Design review of a minibinder against a Pseudonocardiales sterol-binding protein

The binder covered a surface with two characters on the sterol-binding protein from a Pseudonocardiales bacterium. One part was a largely nonpolar face built from short helices, and beside it lay loops carrying arginines and an aspartate. The binder was a 69-residue chain with three helices. The structures and effects described here were computed with a structural model and remain unverified by measurement.

Target sequence: MADIDGIDPRTVSPEEFARLIKHASPEQLDAVLDDPLRRAAVLDGVFSRMAGQFRPENAPGRDSAIHWRITGSPNGDDVYETWITGARGSSTPPGSTPPGSTPQCSTSKEPSHDPRLTLTMAADQFLALVSGNSAPTMMFITGKVKLDGDIGFAANLTKIFDMPQA

Starting binder sequence: SIEDEFEELIENADDEEEAEEILEKKIKALRKQEKKKPPEDREESRKFLEEFLKFLREMREYLKKKRKQ

Predicted complex (target, then binder):
Amino acid sequence: MADIDGIDPRTVSPEEFARLIKHASPEQLDAVLDDPLRRAAVLDGVFSRMAGQFRPENAPGRDSAIHWRITGSPNGDDVYETWITGARGSSTPPGSTPPGSTPQCSTSKEPSHDPRLTLTMAADQFLALVSGNSAPTMMFITGKVKLDGDIGFAANLTKIFDMPQA
Amino acid sequence: SIEDEFEELIENADDEEEAEEILEKKIKALRKQEKKKPPEDREESRKFLEEFLKFLREMREYLKKKRKQ
């Protein structure tokens, strides 16, 4: 059984990832997240895998951008965008998803859409969220995540991205 | 757990009145936002938000009773 120091978040199963995060000590998580290269590898890997966990049948009705603002970097926040084409589709502007098309999800480190929802949180809290170790609504209540925009949409994230349950 | 996070909110408030104010503000903001959303967006989260608002109101009532004790 690998500990968190030896894991590649791009290839580990969602269940093993959740277990590793749940059992990592605060010191282990800090060591990984305090190293800029390991922090970037973990975040990039998680966001890359998140797009692959997308469930088109649970897509929102309209095109929706989510901005994930991850704090704690000395160079400013890391911002990732997940872009989901809506289940109803759109014919405007040109090049939009046609009605009846299968919803798609993509991830970018260069946000280009106005967000429906922005989540702001520290990296360790982000890992708890995507591993199924914390619910978005309780993180909002306890102040661990700041939600801006359509807060009710946050409740759908675990369904949209098939996130593991703790 | 959710229960652990709820206890953390209670423990982190300087007193029950502060915790009650935080919850009241979050409840008001959620209600106000839901009224402004397009009908399709509102429907997508309706069931969850009804349950969540009920939970938040129960937490607020618990804090009111504790403060009066």

At the start, the binder's first helix lay by target Met138 and Lys144, and its second crossed Phe140, Ile141 and Ile151. Its third ran from target Arg62 and Arg116, past Gly152 and Ala155, to Thr137 and Met138. Below, residues numbered under 60 are the binder's and all others are the target's. Each step was made on the best design so far, called the template.

In the first step, the E44Q mutant was predicted to bind far less avidly than the template. Binder Glu44 had rested on target Pro60, hydrogen-bonded to the Gly61 backbone and formed a salt bridge with Arg116. With glutamine, the model could not place the binder reliably. The amide is similar in size but neutral, which suggested that the charge mattered.

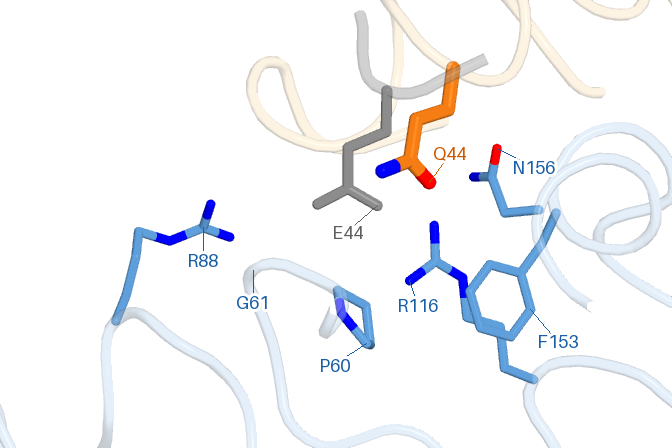
E44Q overlaid on the earlier pose near target Pro60, Gly61 and Arg116, with the old side chain gray, the new one orange and target residues blue. In every panel, a dashed line is a polar contact in that particular model; the text goes by what most predictions agree on, which may be fewer bonds.

Computationally, the binder carrying D41S compared very unfavorably with the template. Binder Asp41 had paired with both Arg62 and Arg116 of the target, and no dependable pose emerged without it. A short, neutral serine probably could not hold these arginines, even though it removed a charge close to target Asp150.

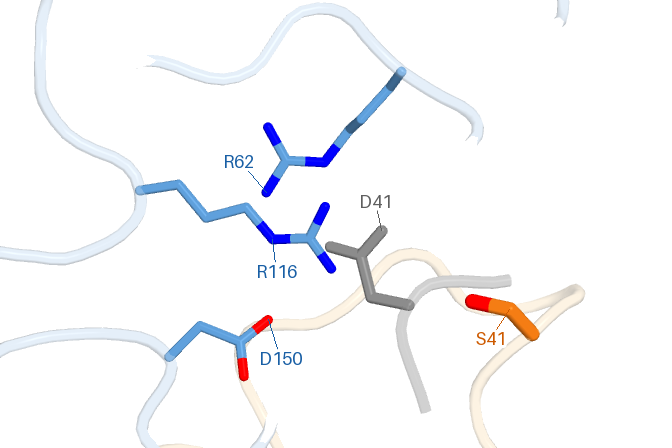
D41S overlaid on the earlier pose, with target Arg62, Arg116 and Asp150.

The E44D variant was a much stronger binder in the prediction and became the template. In this model, Asp44 gave up the glutamate's contacts, packed on target Gly152 and hydrogen-bonded to Asn156, despite lying near Asp150. Binder Leu23 also reached Ile141. Keeping the charge on a shorter side chain may have let the binder seat better.

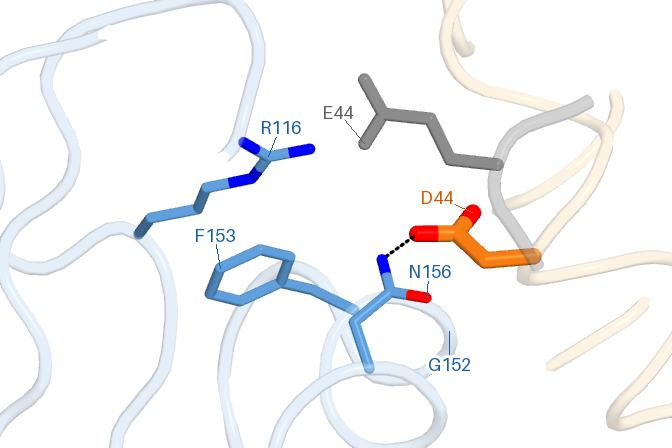
E44D with the old binder laid onto the new pose, beside target Arg116, Gly152 and Asn156.

For S45A, the binding outlook was likely negative. Serine and alanine both only grazed target Gly152, so the contacts did not explain the loss.

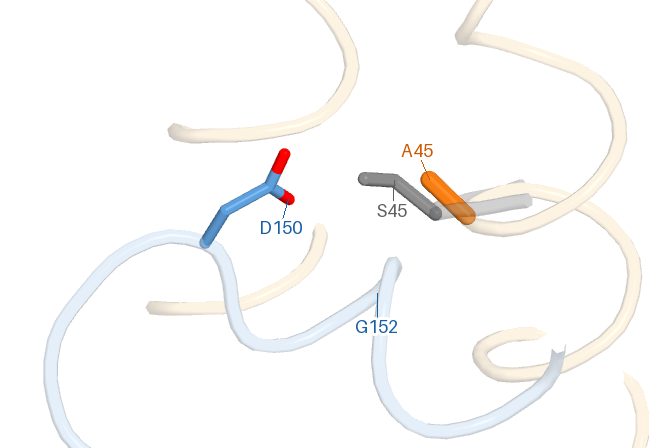
S45A beside target Asp150 and Gly152.

The mutant with L9F, K26A and F48V was expected to bind about as well as the template, and was not kept. Phe9 packed more fully on target Ile141 and Thr142, while Ala26 lost the lysine's hydrogen bond to the Phe140 backbone. Position 48 moved from a patch around Thr137, Phe140 and Ile151 to Ala155 and Lys159. Gains and losses may have cancelled.

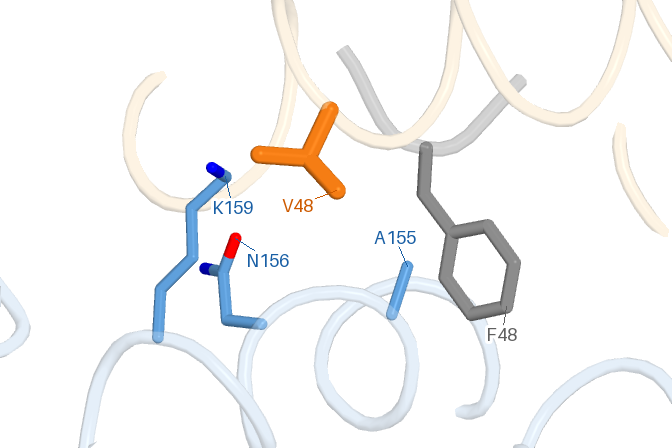
F48V with the old binder laid onto the new pose, near target Ala155, Asn156 and Lys159.

In the model, the binder carrying K26R bound far less favorably than the template. Binder Lys26 had lain against target Phe140 and bonded to its backbone, whereas the arginine variant found no trustworthy placement. Since the charge was preserved, the broader guanidinium group may have been a poor fit.

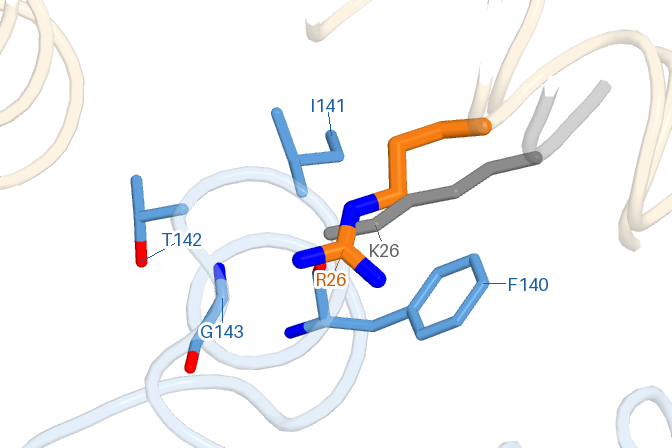
K26R near target Phe140, Ile141 and Thr142.

The E51D variant was a weaker predicted binder. Binder Glu51 had hydrogen-bonded to target Thr137, and the shorter aspartate made no lasting contact, although Ser45 settled onto Gly152. Lost reach was a plausible cause.

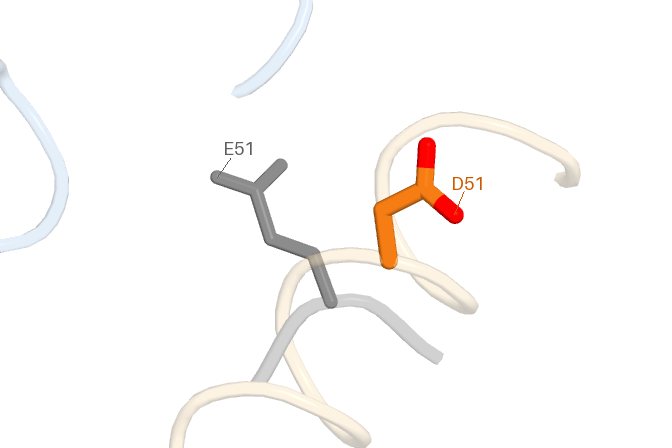
E51D with the old binder laid onto the new pose and no target residue close enough to draw.

With D41N, the computed outlook for binding was strongly negative. The salt bridges from binder Asp41 to target Arg62 and Arg116 were no longer possible, and the pose became uncertain. Asparagine nearly matches aspartate in shape, so this result, together with the serine one, pointed to a need for negative charge.

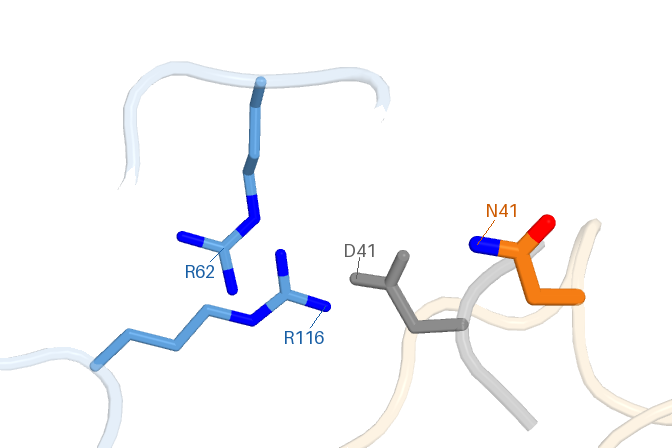
D41N overlaid on the earlier pose, with target Arg62 and Arg116.

The F52W mutant was predicted to bind more avidly and became the template. Binder Phe52 had touched target Phe140 and Ile141. Tryptophan kept Phe140 and spread over Pro136, Thr137, Ala154 and Ala155, while binder Leu49 also gained Ala155. The larger ring probably filled the space left by these small side chains.

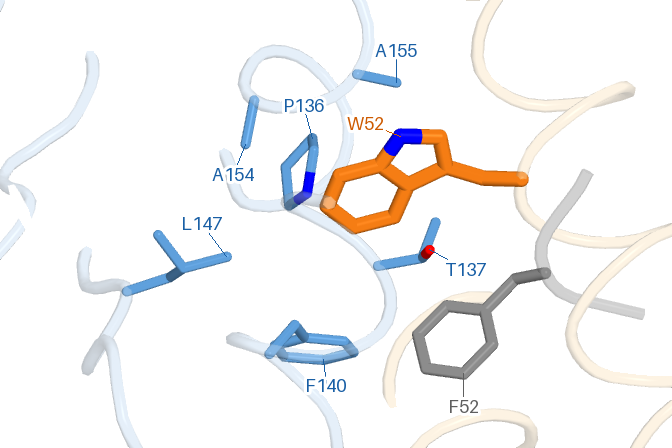
F52W with the old binder laid onto the new pose, among target Pro136, Thr137, Phe140, Ala154 and Ala155.

Computationally, the binder carrying Q33E, E40D and L49A fell far below the template. Glu33 stayed on target Ile151 but lost the glutamine's hydrogen bonds to the Gly149 and Ile151 backbone. Ala49 gave up most of the leucine's packing on Gly152 and Ala155, and Trp52 left Pro136. Position 40 only brushed Arg88 either way. No single change could be blamed.

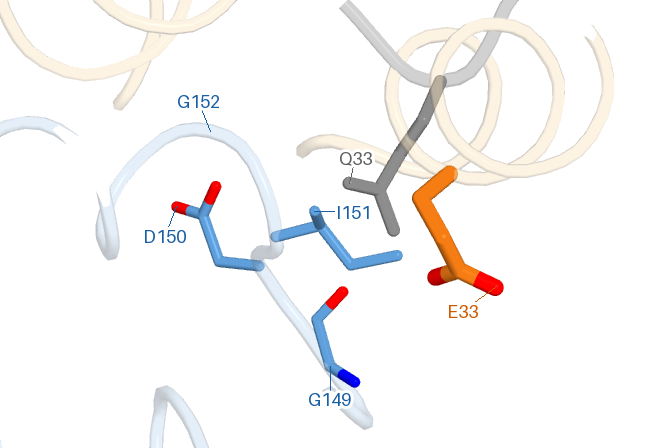
Q33E beside target Gly149, Asp150 and Ile151.

The variant with L30I, F48L and L49R was a much weaker binder in the model. Ile30 kept target Ile151, Leu48 moved from Asn156 and Lys159 toward Ile151 and Gly152, and Arg49 made no stable contact. The binder shifted, gaining some third-helix contacts but losing packing on Met138, Phe140 and Thr142. A long, charged residue may have been ill suited to the leucine's nonpolar site, though it was not tested alone.

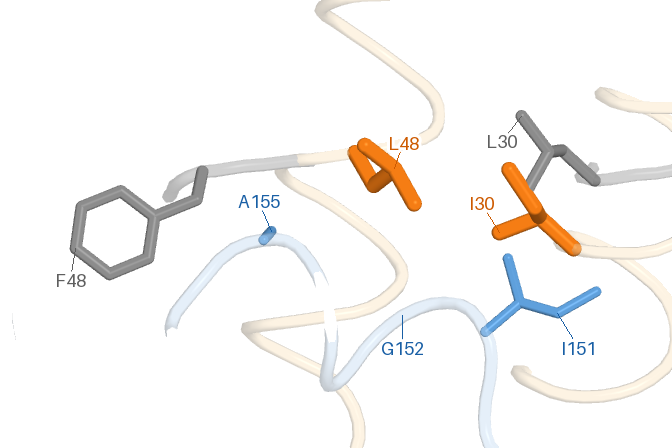
F48L and L30I with the old binder laid onto the new pose, near target Ile151, Gly152 and Ala155.

For Q33Y, K37L and S45H together, the predicted effect on binding was large and negative. Tyr33 bonded to the target's Gly149 backbone but left Ile151, and Leu37 lost the lysine's salt bridge with Asp150. His45 gained a hydrogen bond to Asp150 and packed on Gly152, which apparently did not compensate.

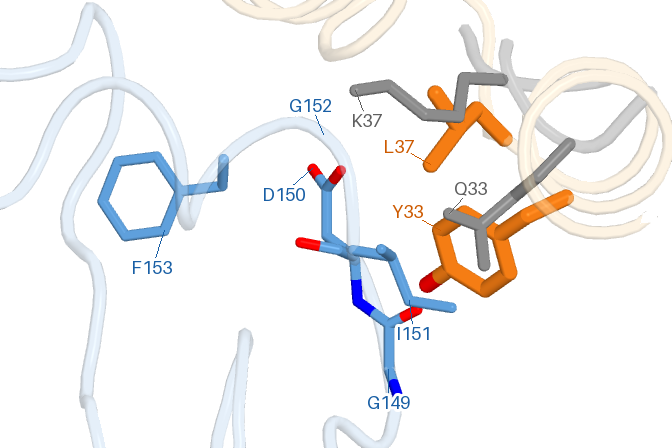
Q33Y and K37L near target Gly149, Asp150 and Ile151.

The mutant with E5A, F6L and Q33H was expected to bind more avidly, and all three changes entered the template. Ala5 still packed on target Met138, and position 6 had no steady contact before or after. His33 kept Ile151 without the glutamine's backbone hydrogen bonds, so those were evidently dispensable here. Binder Met59 newly reached Met138 and Ile141. That nonpolar packing may have supplied the gain, but it could not be traced to one change.

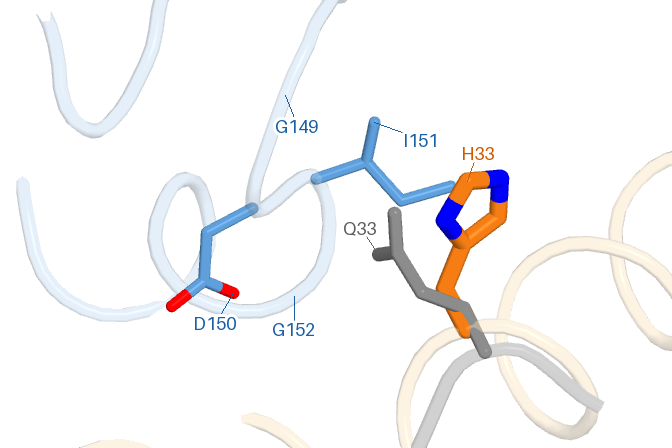
Q33H beside target Gly149, Asp150 and Ile151.

In the prediction, the binder carrying E8Q, H33R and L49M compared very poorly with the template. Gln8 stayed on target Met138 but lost the salt bridge to Lys144. Met49 kept Gly152 but not Ala155, and Asp41 stopped packing on Arg62. Arg33 retained Ile151 and added a bond to the Gly149 backbone, yet that did not rescue the combination.

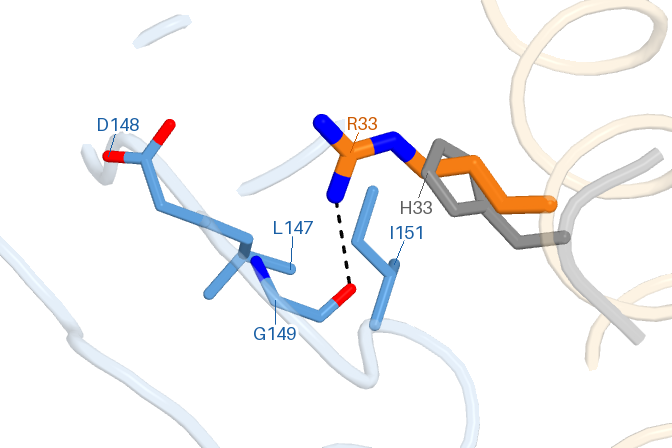
H33R near target Asp148, Gly149 and Ile151.

The W52N variant was a weaker computed binder. Asparagine exchanged the tryptophan's broad packing for a hydrogen bond to target Thr137, and binder Leu56 moved onto that threonine too. As with the earlier comparison against phenylalanine, the site seemed to reward a large ring.

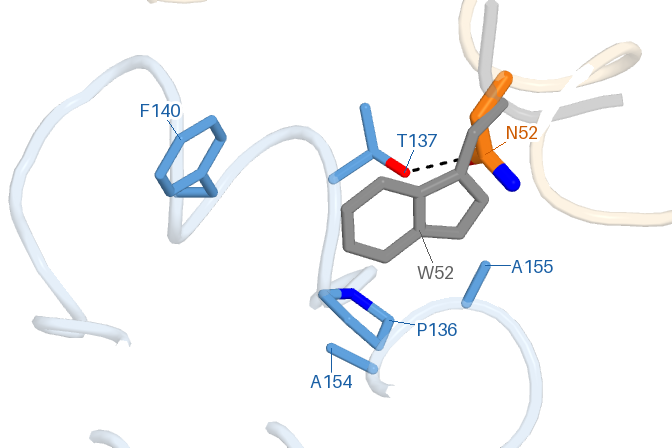
W52N among target Pro136, Thr137, Phe140, Ala154 and Ala155.

For K26F, binding was forecast to be far poorer. Phenylalanine touched target Phe140 but lost Ile141 and could not donate the lysine's hydrogen bond. The binder shifted, and its first helix lost contacts with Met138, Ile141 and Lys144. Arginine had also fared badly here while alanine was tolerated in a combination, so a bulky end group was a likelier problem than the missing bond alone.

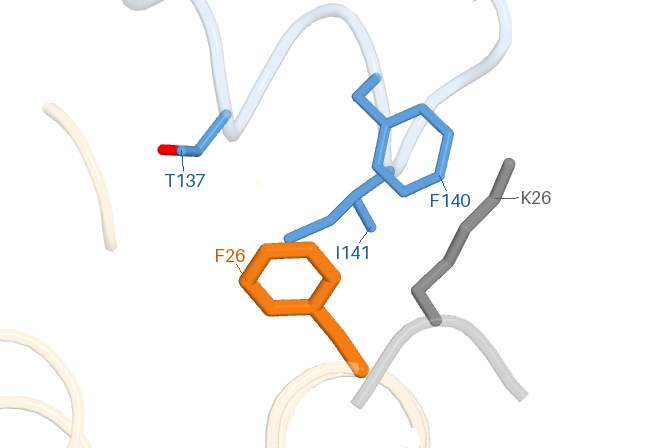
K26F near target Thr137, Phe140 and Ile141.

The mutant with L23T, I27V and E34F was predicted to bind far less avidly. Binder Leu23 had packed on target Ile141, Ile27 had made no consistent contact, and Glu34 had sat near the like charge of Asp150. The variant could not be positioned with confidence, so the cause remained unresolved.

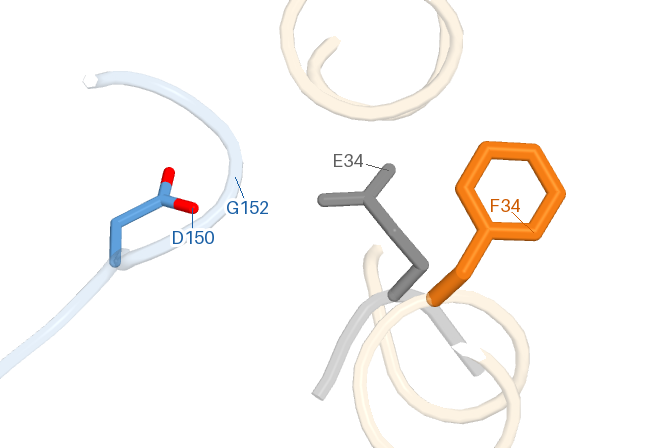
E34F near target Asp150 and Gly152.

Computationally, the binder carrying E51Q bound comparably to the template, which was retained. Neither residue held a contact with the target, as the earlier bond to Thr137 was absent in this template. The charge at this position appeared unimportant.

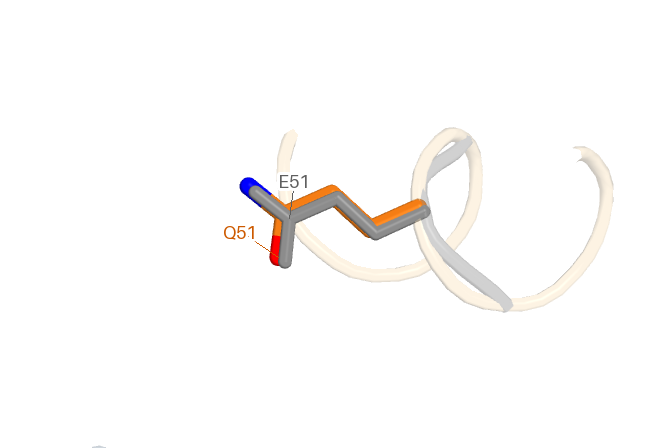
E51Q, with no target residue close enough to draw.

The variant with N12E, E34F and S45A was a weaker binder by prediction. Glu12 lost the asparagine's packing on target Thr142, and Ala45 drew away from the surface. Phe34 replaced the repulsion near Asp150 with packing on Ile151 and Gly152. However, the binder shifted, and although Glu40 gained Arg62, Lys26 left Phe140 and Glu8 left Met138. S45A had been unfavorable alone and may have contributed again.

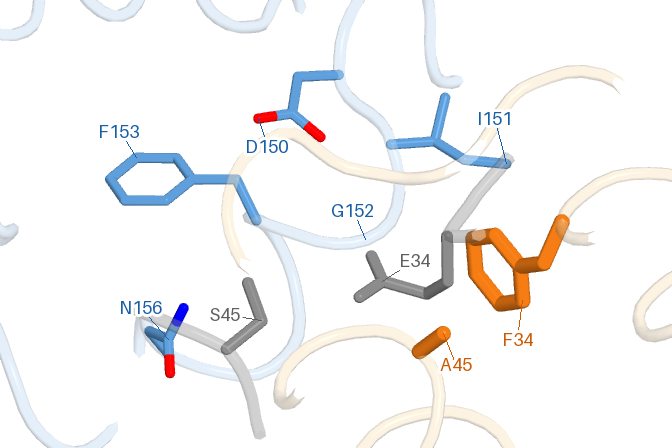
E34F and S45A near target Asp150, Ile151, Gly152 and Asn156.

The best design overall carried E5A, F6L, Q33H, E44D and F52W. It was predicted to bind far better than the starting binder, with a confidently modelled interface.

Final binder sequence: SIEDALEELIENADDEEEAEEILEKKIKALRKHEKKKPPEDREDSRKFLEEWLKFLREMREYLKKKRKQ

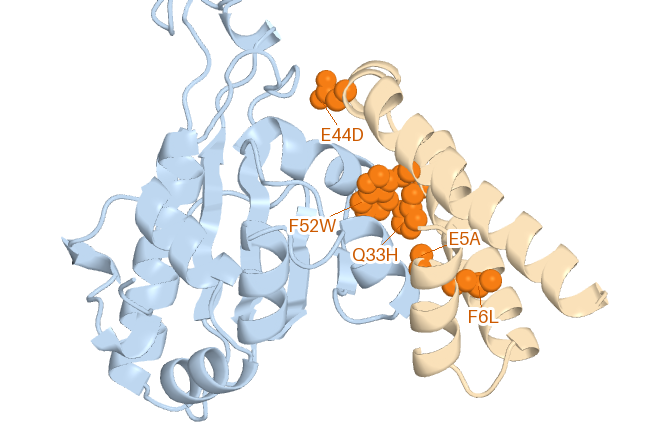
The final complex, with the target pale blue, the binder pale orange and side chains that differ from the start as orange spheres.

The predictions favored aspartates at binder positions 41 and 44, facing the target's arginine-bearing loops. In the final model, Asp41 paired with Arg62 and Arg116, while Asp44 paired with Arg116 and bonded to the Gly61 backbone. On the nonpolar face they favored tryptophan at 52, over Pro136, Thr137, Phe140, Ala154 and Ala155, and a slender lysine at 26 against Phe140. Serine was preferred to alanine at 45.

The evidence was less direct for Leu49 on target Gly152 and Ala155, Leu23 and Met59 on Ile141, Leu30 and His33 on Ile151, and the salt bridges from Glu8 to Lys144 and Lys37 to Asp150. None was changed in isolation, so keeping them was the cautious choice. The predictions argued against neutral residues at 41 or 44, bulky ones at 26, a small polar one at 52, and aspartate at 51.